# Designing a minibinder against a Bacilli histidine kinase

The target was a histidine kinase from Bacilli, possibly just one domain of it.

Target sequence: MSEGKLSELISPEAIVNFETGAIKASTLDSIINLLPFEMGFCDADDIFRWYSNNPDRVHGRRKEAIGCHVLELHPRVAHHVEKLLNDFRSGARDDWEFWFPKRSGEEAGQIYQKFMAVRDENGKYLGCMDVTVNIDLFQGKEGKNTPETIDEFIAVNPK

Starting minibinder: MSEPMSMEEAYAEFEEYLDENGISLDQFSDEDYGEIIFLVAALAYGDPEARDTIRDMVKEAFIDR

The two are predicted to dock like this:
């Protein structure tokens, strides 16, 4: 049985047909990289397969990690990562999340991180996805607002 | 049964350990900080082995090098 035949399906110029539409693979990649969500994915064999190429990642990623076993990428914490991945594989857990303060910088902020089991429509474990986001972009956005208020209309965009 | 703690308490314990050893969060690489935060969350969820791993990582990086 060959569950690892990912390389035969998609090239950057290939059109991917989803139930909800068709899109070129490279265009989808560009869309993902615009989101304020940095992501990574390891497959059901714990092989690191992909990460989003966001411009200002919280966690650095390297192309050389692609194809490596995730436990070998994180040897110091491998024991703890293995516990999480085994829980996902067995179905004991579907996700795990936490948030913590920004390590440094001139602005205070919170980083949200979540690990999620990815499963197909039959519940088969496909791998683990992680997402990291700086949630400061959501803080302070209350009520109804737009940069084009009456005062901004009168003042006009600077330049 | 390990003693449960909040994420806030687990993170504060880590910060206190750094302060006791004169270490700033800015000294960590992005990778080291990410791994330590994973462990802090594990400690909060009741995995006491995570505390030892955190301290070993800090020692190796900044104390016993």
């Amino acid at each position: 049985m060959s569950e690892g035949k990912l390389s035969e399906l998609i090239s950057p110029e290939a059109i991917v047909n989803f139930e909800t539409g068709a899109i070129k693979a490279s265009t989808l990649d560009s869309i993902i990289n615009l989101l304020p969500f940095e992501m990574g994915f390891c497959d059901a064999d714990d092989i690191f397969r992909w990460y989003s190429n966001n411009p200002d990642r919280v966690h650095g990623r390297r192309k050389e990690a692609i194809g490596c076993h995730v436990l070998e990428l994180h040897p110091r914490v491998a024991h703890h990562v293995e516990k999480l991945l085994n829980d996902f594989r067995s179905g004991a857990r579907d996700d795990w999340e936490f948030w913590f303060p920004k390590r440094s910088g001139e602005e205070a902020g919170q980083i949200y991180q979540k690990f999620m089991a990815v499963r197909d429509e039959n519940g088969k474990y496909l791998g683990c996805m992680d997402v990291t986001v700086n949630i400061d972009l959501f803080q302070g956005k209350e009520g109804k607002n737009t940069p084009e208020t009456i005062d901004e209309f009168i003042a006009v965009n600077p330049k | 049964m390990s003693e449960p703690m909040s994420m806030e308490e687990a993170y504060a314990e880590f910060e206190e350990y750094l302060d006791e050893n004169g270490i700033s969060l800015d000294q960590f690489s992005d990778e080291d900080y990410g791994e330590i935060i994973f462990l802090v969350a594990a400690l909060a969820y009741g995995d006491p082995e995570a505390r030892d791993t955190i301290r070993d990582m800090v020692k190796e990086a900044f104390i016993d090098r």

Every structure and every verdict on binding here came from prediction, not experiment.

## Helix 2 and the target's aromatic strands

The first variant put Asp26Asn, Glu31Val, Tyr33Trp and Ala50Arg into the binder, and the modelled interface deteriorated sharply. No reliable pose emerged. Of the replaced residues, only Tyr33 had been firmly engaged, lying against target Phe100 and Arg103 and hydrogen-bonding to the Pro101 backbone. Tryptophan may not have reproduced that fit, though the mutation was not tested alone.

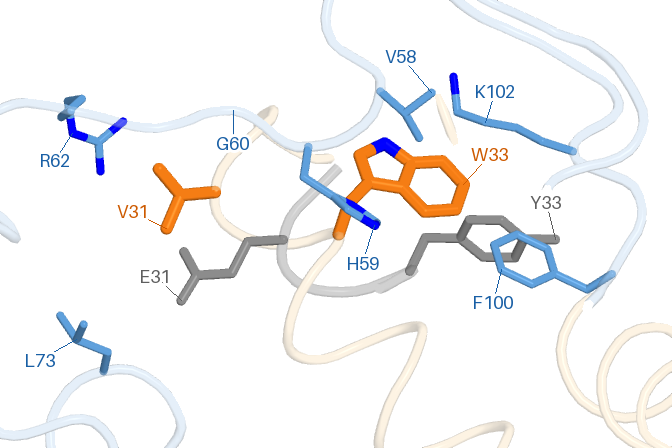
Tyr33Trp and Glu31Val near target His59, Leu73, Phe100 and Lys102, with old side chains gray, new ones orange and target residues blue. Dashes in these pictures mark polar contacts in a single prediction; only those that persist from model to model count as bonds in the text.

Tyr11Phe, Ala41Leu and Tyr45Glu together caused a large deterioration, again leaving the binder's placement uncertain. Tyr11 had rested on target Pro101, Ala41 on Trp96 and Phe98, and Tyr45 on Trp96. Leucine may have been too bulky for a spot that alanine filled.

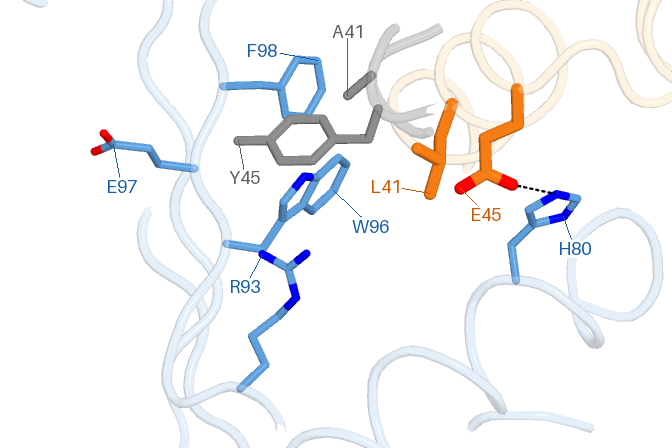
Ala41Leu and Tyr45Glu beside target Arg93, Trp96 and Phe98.

With Tyr11Val, Glu49Asp and Ala50Lys, the modelled interface deteriorated severely and no trustworthy complex formed. Valine removed the ring that had met target Pro101, while aspartate shortened the side chain that had reached target His79 and Lys83. Either could have mattered more than the loss of Ala50, which only grazed target His80.

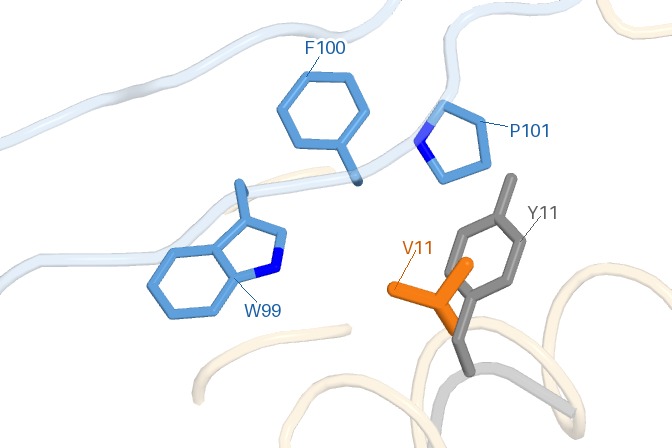
Tyr11Val beside target Trp99, Phe100 and Pro101.

Under Asp30Met, Ile37Val and Ala41Gly, the modelled interface deteriorated. Met30 traded a salt bridge to target Arg103 for contact with Val58 and Lys102. Val37 still met target Phe98 and Phe100, but Gly41, lacking alanine's methyl group, lost Phe98 and scarcely reached Trp96. The binder's Phe28 and Asp47 also lost polar links, so the cost was probably shared.

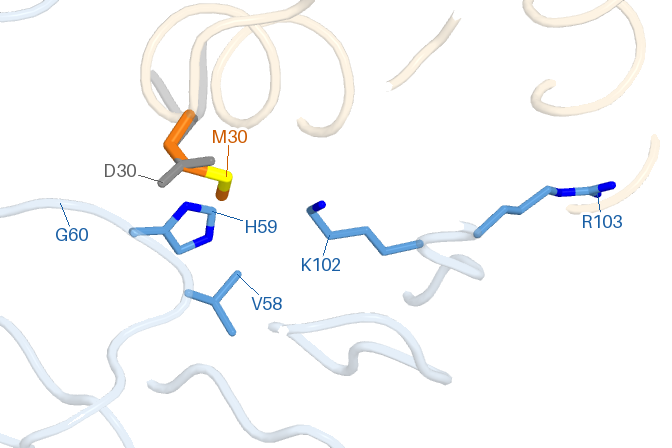
Asp30Met among target Val58, His59, Lys102 and Arg103.

Leu25Ile, Ile37Met and Ala61Leu improved the modelled interface, and this variant became the working design. Ile25 stayed against target Arg103, and Leu61 brushed Arg76. Met37 kept target Phe100 but gave up Phe98, which the binder's Phe38 picked up. Binder Glu60 replaced Glu35 as a salt-bridge partner of target Arg76. The gain may have come from this resettling of neighbours.

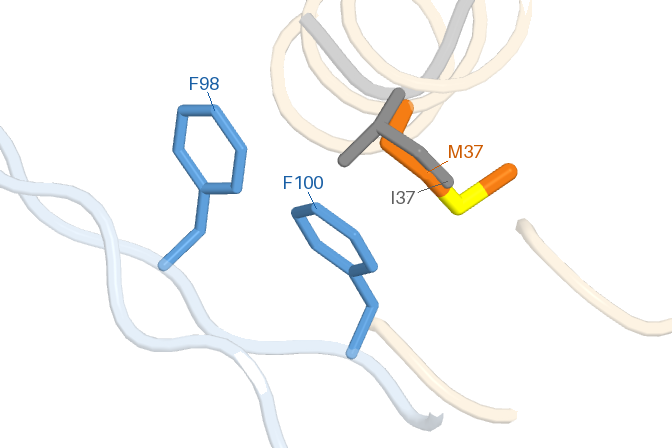
Ile37Met beside target Phe98 and Phe100.

## Around target His74, His80 and Lys83

The next variant added Asp26Ala, Glu35Asp and Ala42Val, and the modelled interface deteriorated. Asp35 preserved glutamate's contacts with target His74 and Val77, but Ala26 lost a hydrogen bond to target Ser104. Val42 gained contact with target Trp96, while binder Phe38 lost target Leu84 and binder Asp47 lost its bond to target His80. The added bulk may have nudged the helix aside.

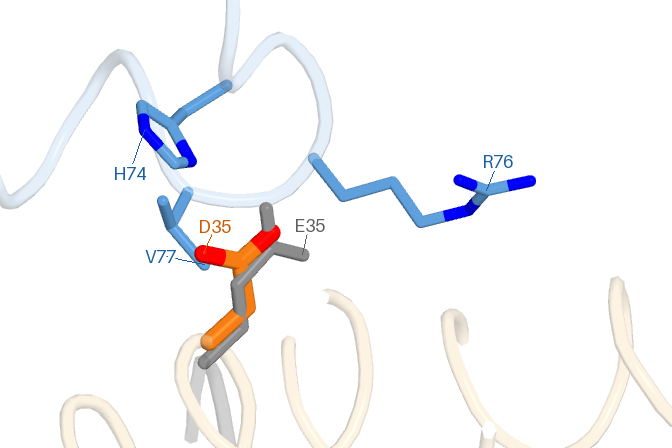
Glu35Asp beside target His74, Arg76 and Val77.

Combining Tyr33Arg, Phe38Leu, Ala41Pro and Asp47Glu brought a steep deterioration. Phe38 had filled a pocket of target His80, Val81, Leu84, Trp96, Phe98 and Phe115, whereas the smaller leucine met only Val77 and Phe115. Arg33 lost the bond to the target's Pro101 backbone, and Glu47 no longer formed a salt bridge with Lys83. Pro41 kept alanine's contacts, although proline tends to strain a helix.

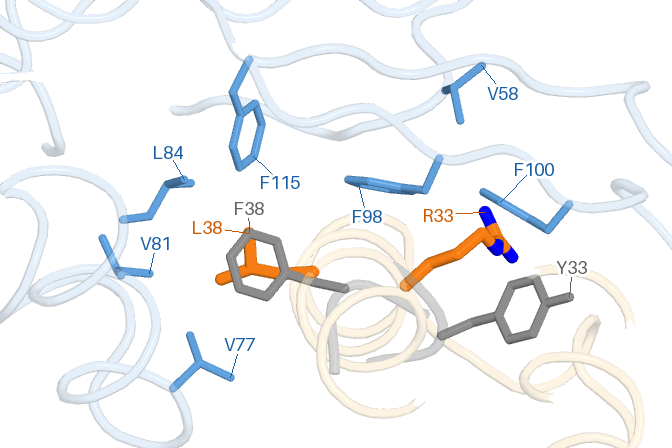
Phe38Leu and Tyr33Arg with target Val77, Val81, Leu84, Phe98, Phe100 and Phe115.

The modelled interface under Glu31Ala, Glu35Ser and Leu39Gln deteriorated greatly. Position 31 made no lasting contact either way. Ser35, perhaps too short, lost the hydrogen bond to target His74, and the polar Gln39 kept Val77 but left His80. Nearby, binder Asp47 and Glu49 both lost their salt bridges to target Lys83, suggesting that this whole edge had loosened.

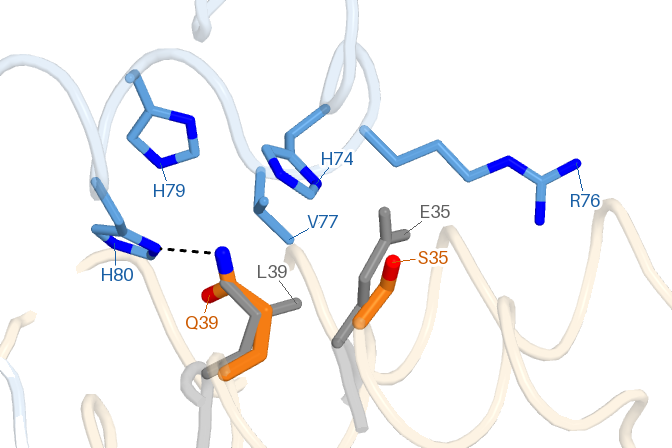
Leu39Gln and Glu35Ser near target His74, Val77 and His80.

Ile25Thr, Glu35Asp and Tyr45Asp produced an improvement in the modelled interface, and all were carried into the working design. Thr25 and Asp35 kept their predecessors' contacts. Tyr45 had by then been hydrogen-bonding to target Arg93, and aspartate turned that link into a salt bridge, a plausible source of the gain. Glu35Asp had also appeared in a poorer variant, so it was perhaps merely tolerated.

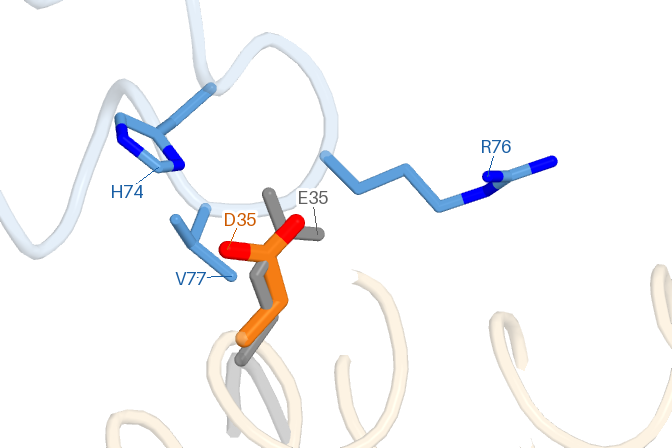
Glu35Asp with target His74, Arg76 and Val77.

When Ser29Pro, Asp45Glu, Asp47Asn and Thr53Ile were introduced, the modelled interface deteriorated heavily. Glu45 lost target Arg93 despite keeping its charge, which suggested that length mattered too. Neutral Asn47 lost the salt bridge to target Lys83, and neither it nor Ile53 hydrogen-bonded to His80 any longer. Pro29 gave up only a faint touch on target Arg103.

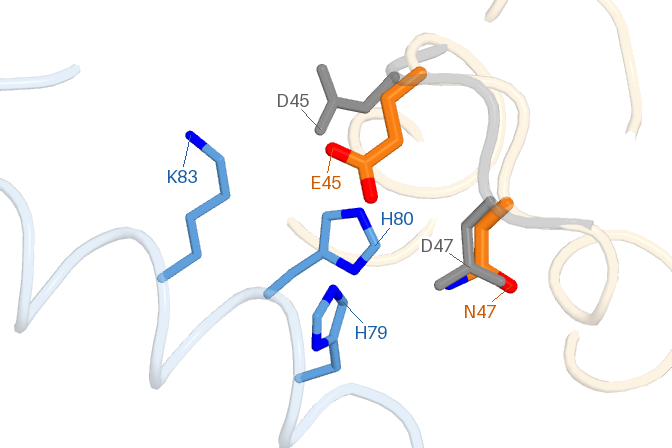
Asp45Glu and Asp47Asn with target His79, His80 and Lys83, the old binder laid onto the new pose.

## The target's His59 and Arg103 loops

With Pro4Lys, Asn21His, Asp26Ser and Asp30Glu, the modelled interface improved, making this the new working design. Positions 4 and 21 had no lasting target contact, but Ser26 settled against target Ser104. Glu30 left the salt bridge with target Arg103, lay along His59 and hydrogen-bonded to the backbone of His59 and Gly60. Its extra methylene probably brought that loop within reach.

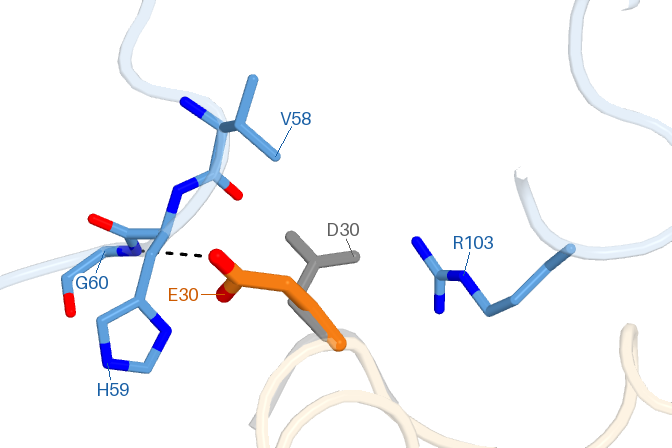
Asp30Glu among target Val58, His59, Gly60 and Arg103.

## The Phe38 pocket and its surroundings

Ser29Ala, Met37Lys and Phe38Lys led to a drastic deterioration of the modelled interface, with no credible pose. Met37 had covered target Phe100, and Phe38 had occupied the adjacent hydrophobic pocket. Burying charged lysines there would be costly, a likelier explanation than the change at the lightly engaged Ser29.

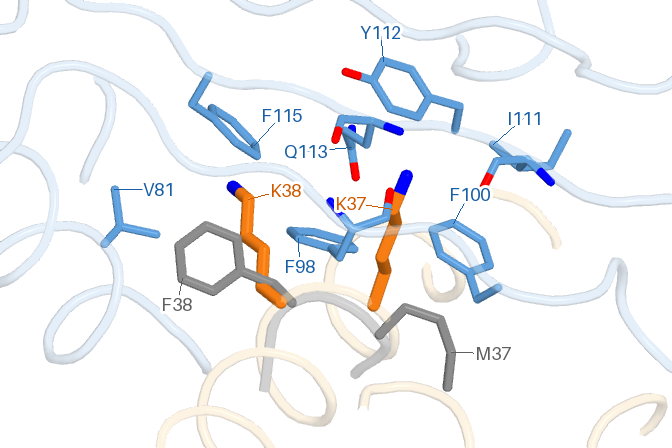
Phe38Lys and Met37Lys near target Val81, Phe98, Phe100 and Phe115, the variant laid onto the earlier design's pose.

A variant bearing Glu30Ile, Phe38Glu and Leu39Met also saw the modelled interface deteriorate sharply. Glu38 hydrogen-bonded to target His80 but lost Val81 and Leu84, and its carboxylate seemed ill suited to the remaining aromatic neighbours. Ile30 could not keep the bonds to the backbone of target His59 and Gly60. Met39 retained leucine's contacts.

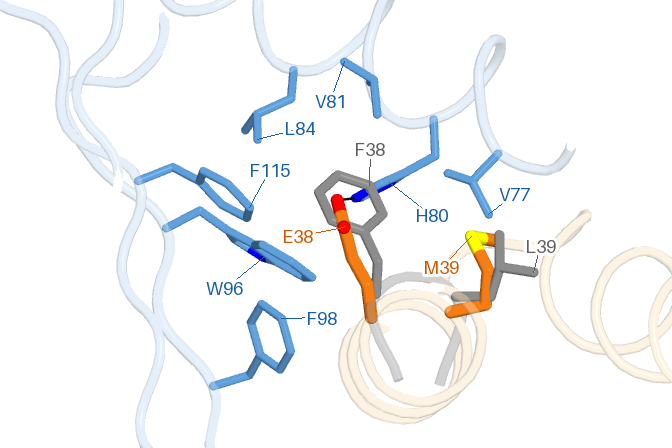
Phe38Glu and Leu39Met with target Val77, His80, Val81, Leu84, Trp96, Phe98 and Phe115.

After Met7Glu, Phe28Leu, Glu60Gly and Leu61Phe, the modelled interface deteriorated by a wide margin. Glu7 still touched target Phe98, but set a charge against its ring. Gly60 surrendered the salt bridge to target Arg76, and the new contact from Phe61 apparently did not compensate. Leu28 kept the backbone bond to target Arg103, while binder Glu30 partly slipped from the target's His59 loop.

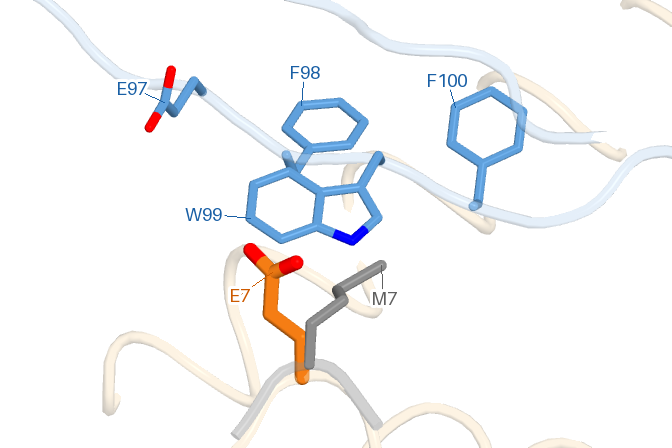
Met7Glu near target Glu97, Phe98, Trp99 and Phe100.

Glu30His, Phe38Leu, Asp45Leu and Glu49Gln made the modelled interface deteriorate badly, and no dependable pose remained. The variant shrank the residue in the pocket and removed the acids that had held target His59, Gly60, Arg93 and Lys83. With so much changed, no single cause could be identified.

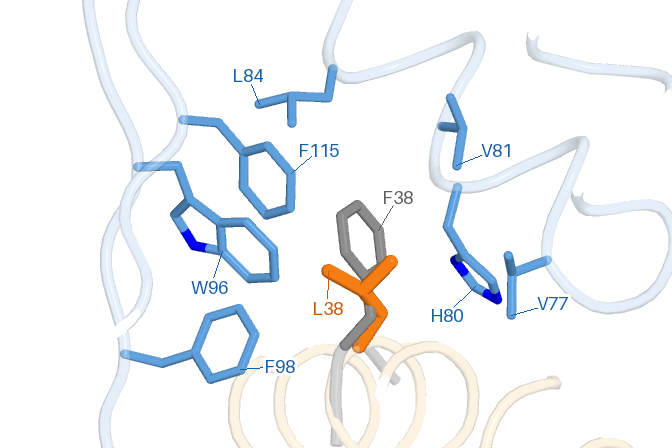
Phe38Leu among target Val81, Leu84, Trp96, Phe98 and Phe115.

## The start of helix 2

For Glu30Met, Asp32Glu and Tyr33Thr, the result was a large deterioration of the modelled interface. Met30 touched target Val58 but lost the backbone hydrogen bonds, and Glu32 missed the salt bridge that aspartate had made with target Arg76. The small Thr33 only skimmed target Phe100, leaving Pro101, Lys102 and Arg103. Binder Ser26, Phe28 and Asp35 lost contacts too, as if this end had lifted away.

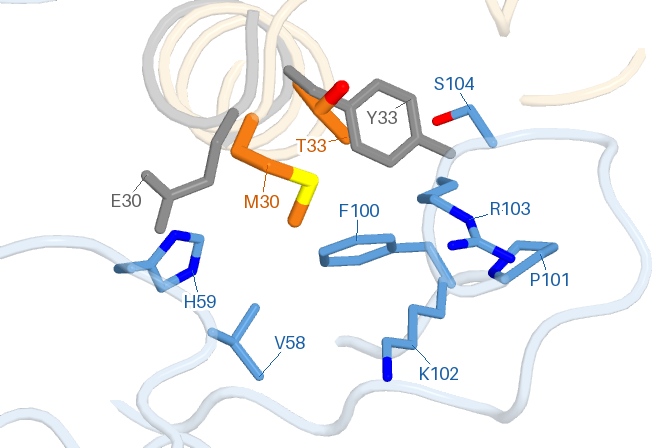
Glu30Met and Tyr33Thr near target Val58, His59, Phe100, Pro101 and Arg103.

## What the target wants from a binder

The best design carried Pro4Lys, Asn21His, Leu25Thr, Asp26Ser, Asp30Glu, Glu35Asp, Ile37Met, Tyr45Asp and Ala61Leu. Its modelled interface was confidently predicted and greatly improved over the start.

Final sequence: MSEKMSMEEAYAEFEEYLDEHGISTSQFSEEDYGDIMFLVAALADGDPEARDTIRDMVKELFIDR

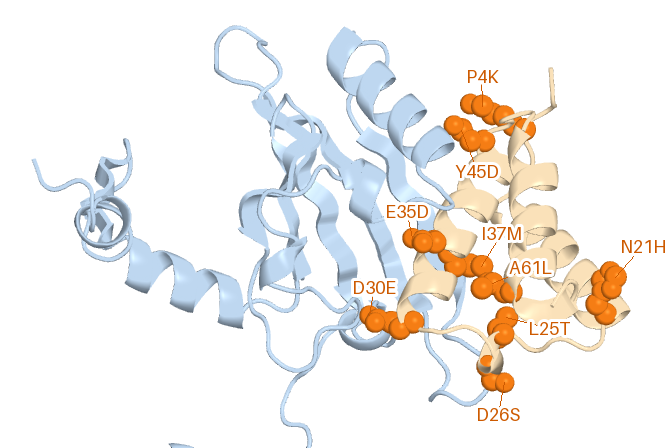
The final complex, with the target pale blue, the binder pale orange and side chains that differ from the start as orange spheres.

The predictions favored a hydrophobic centre on binder helix 2. Phe38 filled the pocket around target Val81, Leu84, Trp96 and Phe115, flanked by nonpolar residues at 37 and 39 and a small alanine at 41. Binder Tyr33 combined ring contact on target Phe100 with a bond to the Pro101 backbone, while binder Met7 and Tyr11 covered target Phe98 and Pro101.

Around that centre, they favored acids of suitable length: binder Glu30 for the backbone of target His59 and Gly60, Asp32 and Glu60 for Arg76, Asp or Glu at 35 for His74, Asp45 for Arg93, and Asp47 and Glu49 for Lys83. Small hydroxyl side chains suited binder positions 25 and 26, by target Ser104, and 53, by target His80.

They disfavored variants that shrank or charged Phe38, replaced Tyr33 or Ala41, or stripped away the surrounding acids. Because mutations always came in groups, these preferences were inferences from recurring patterns.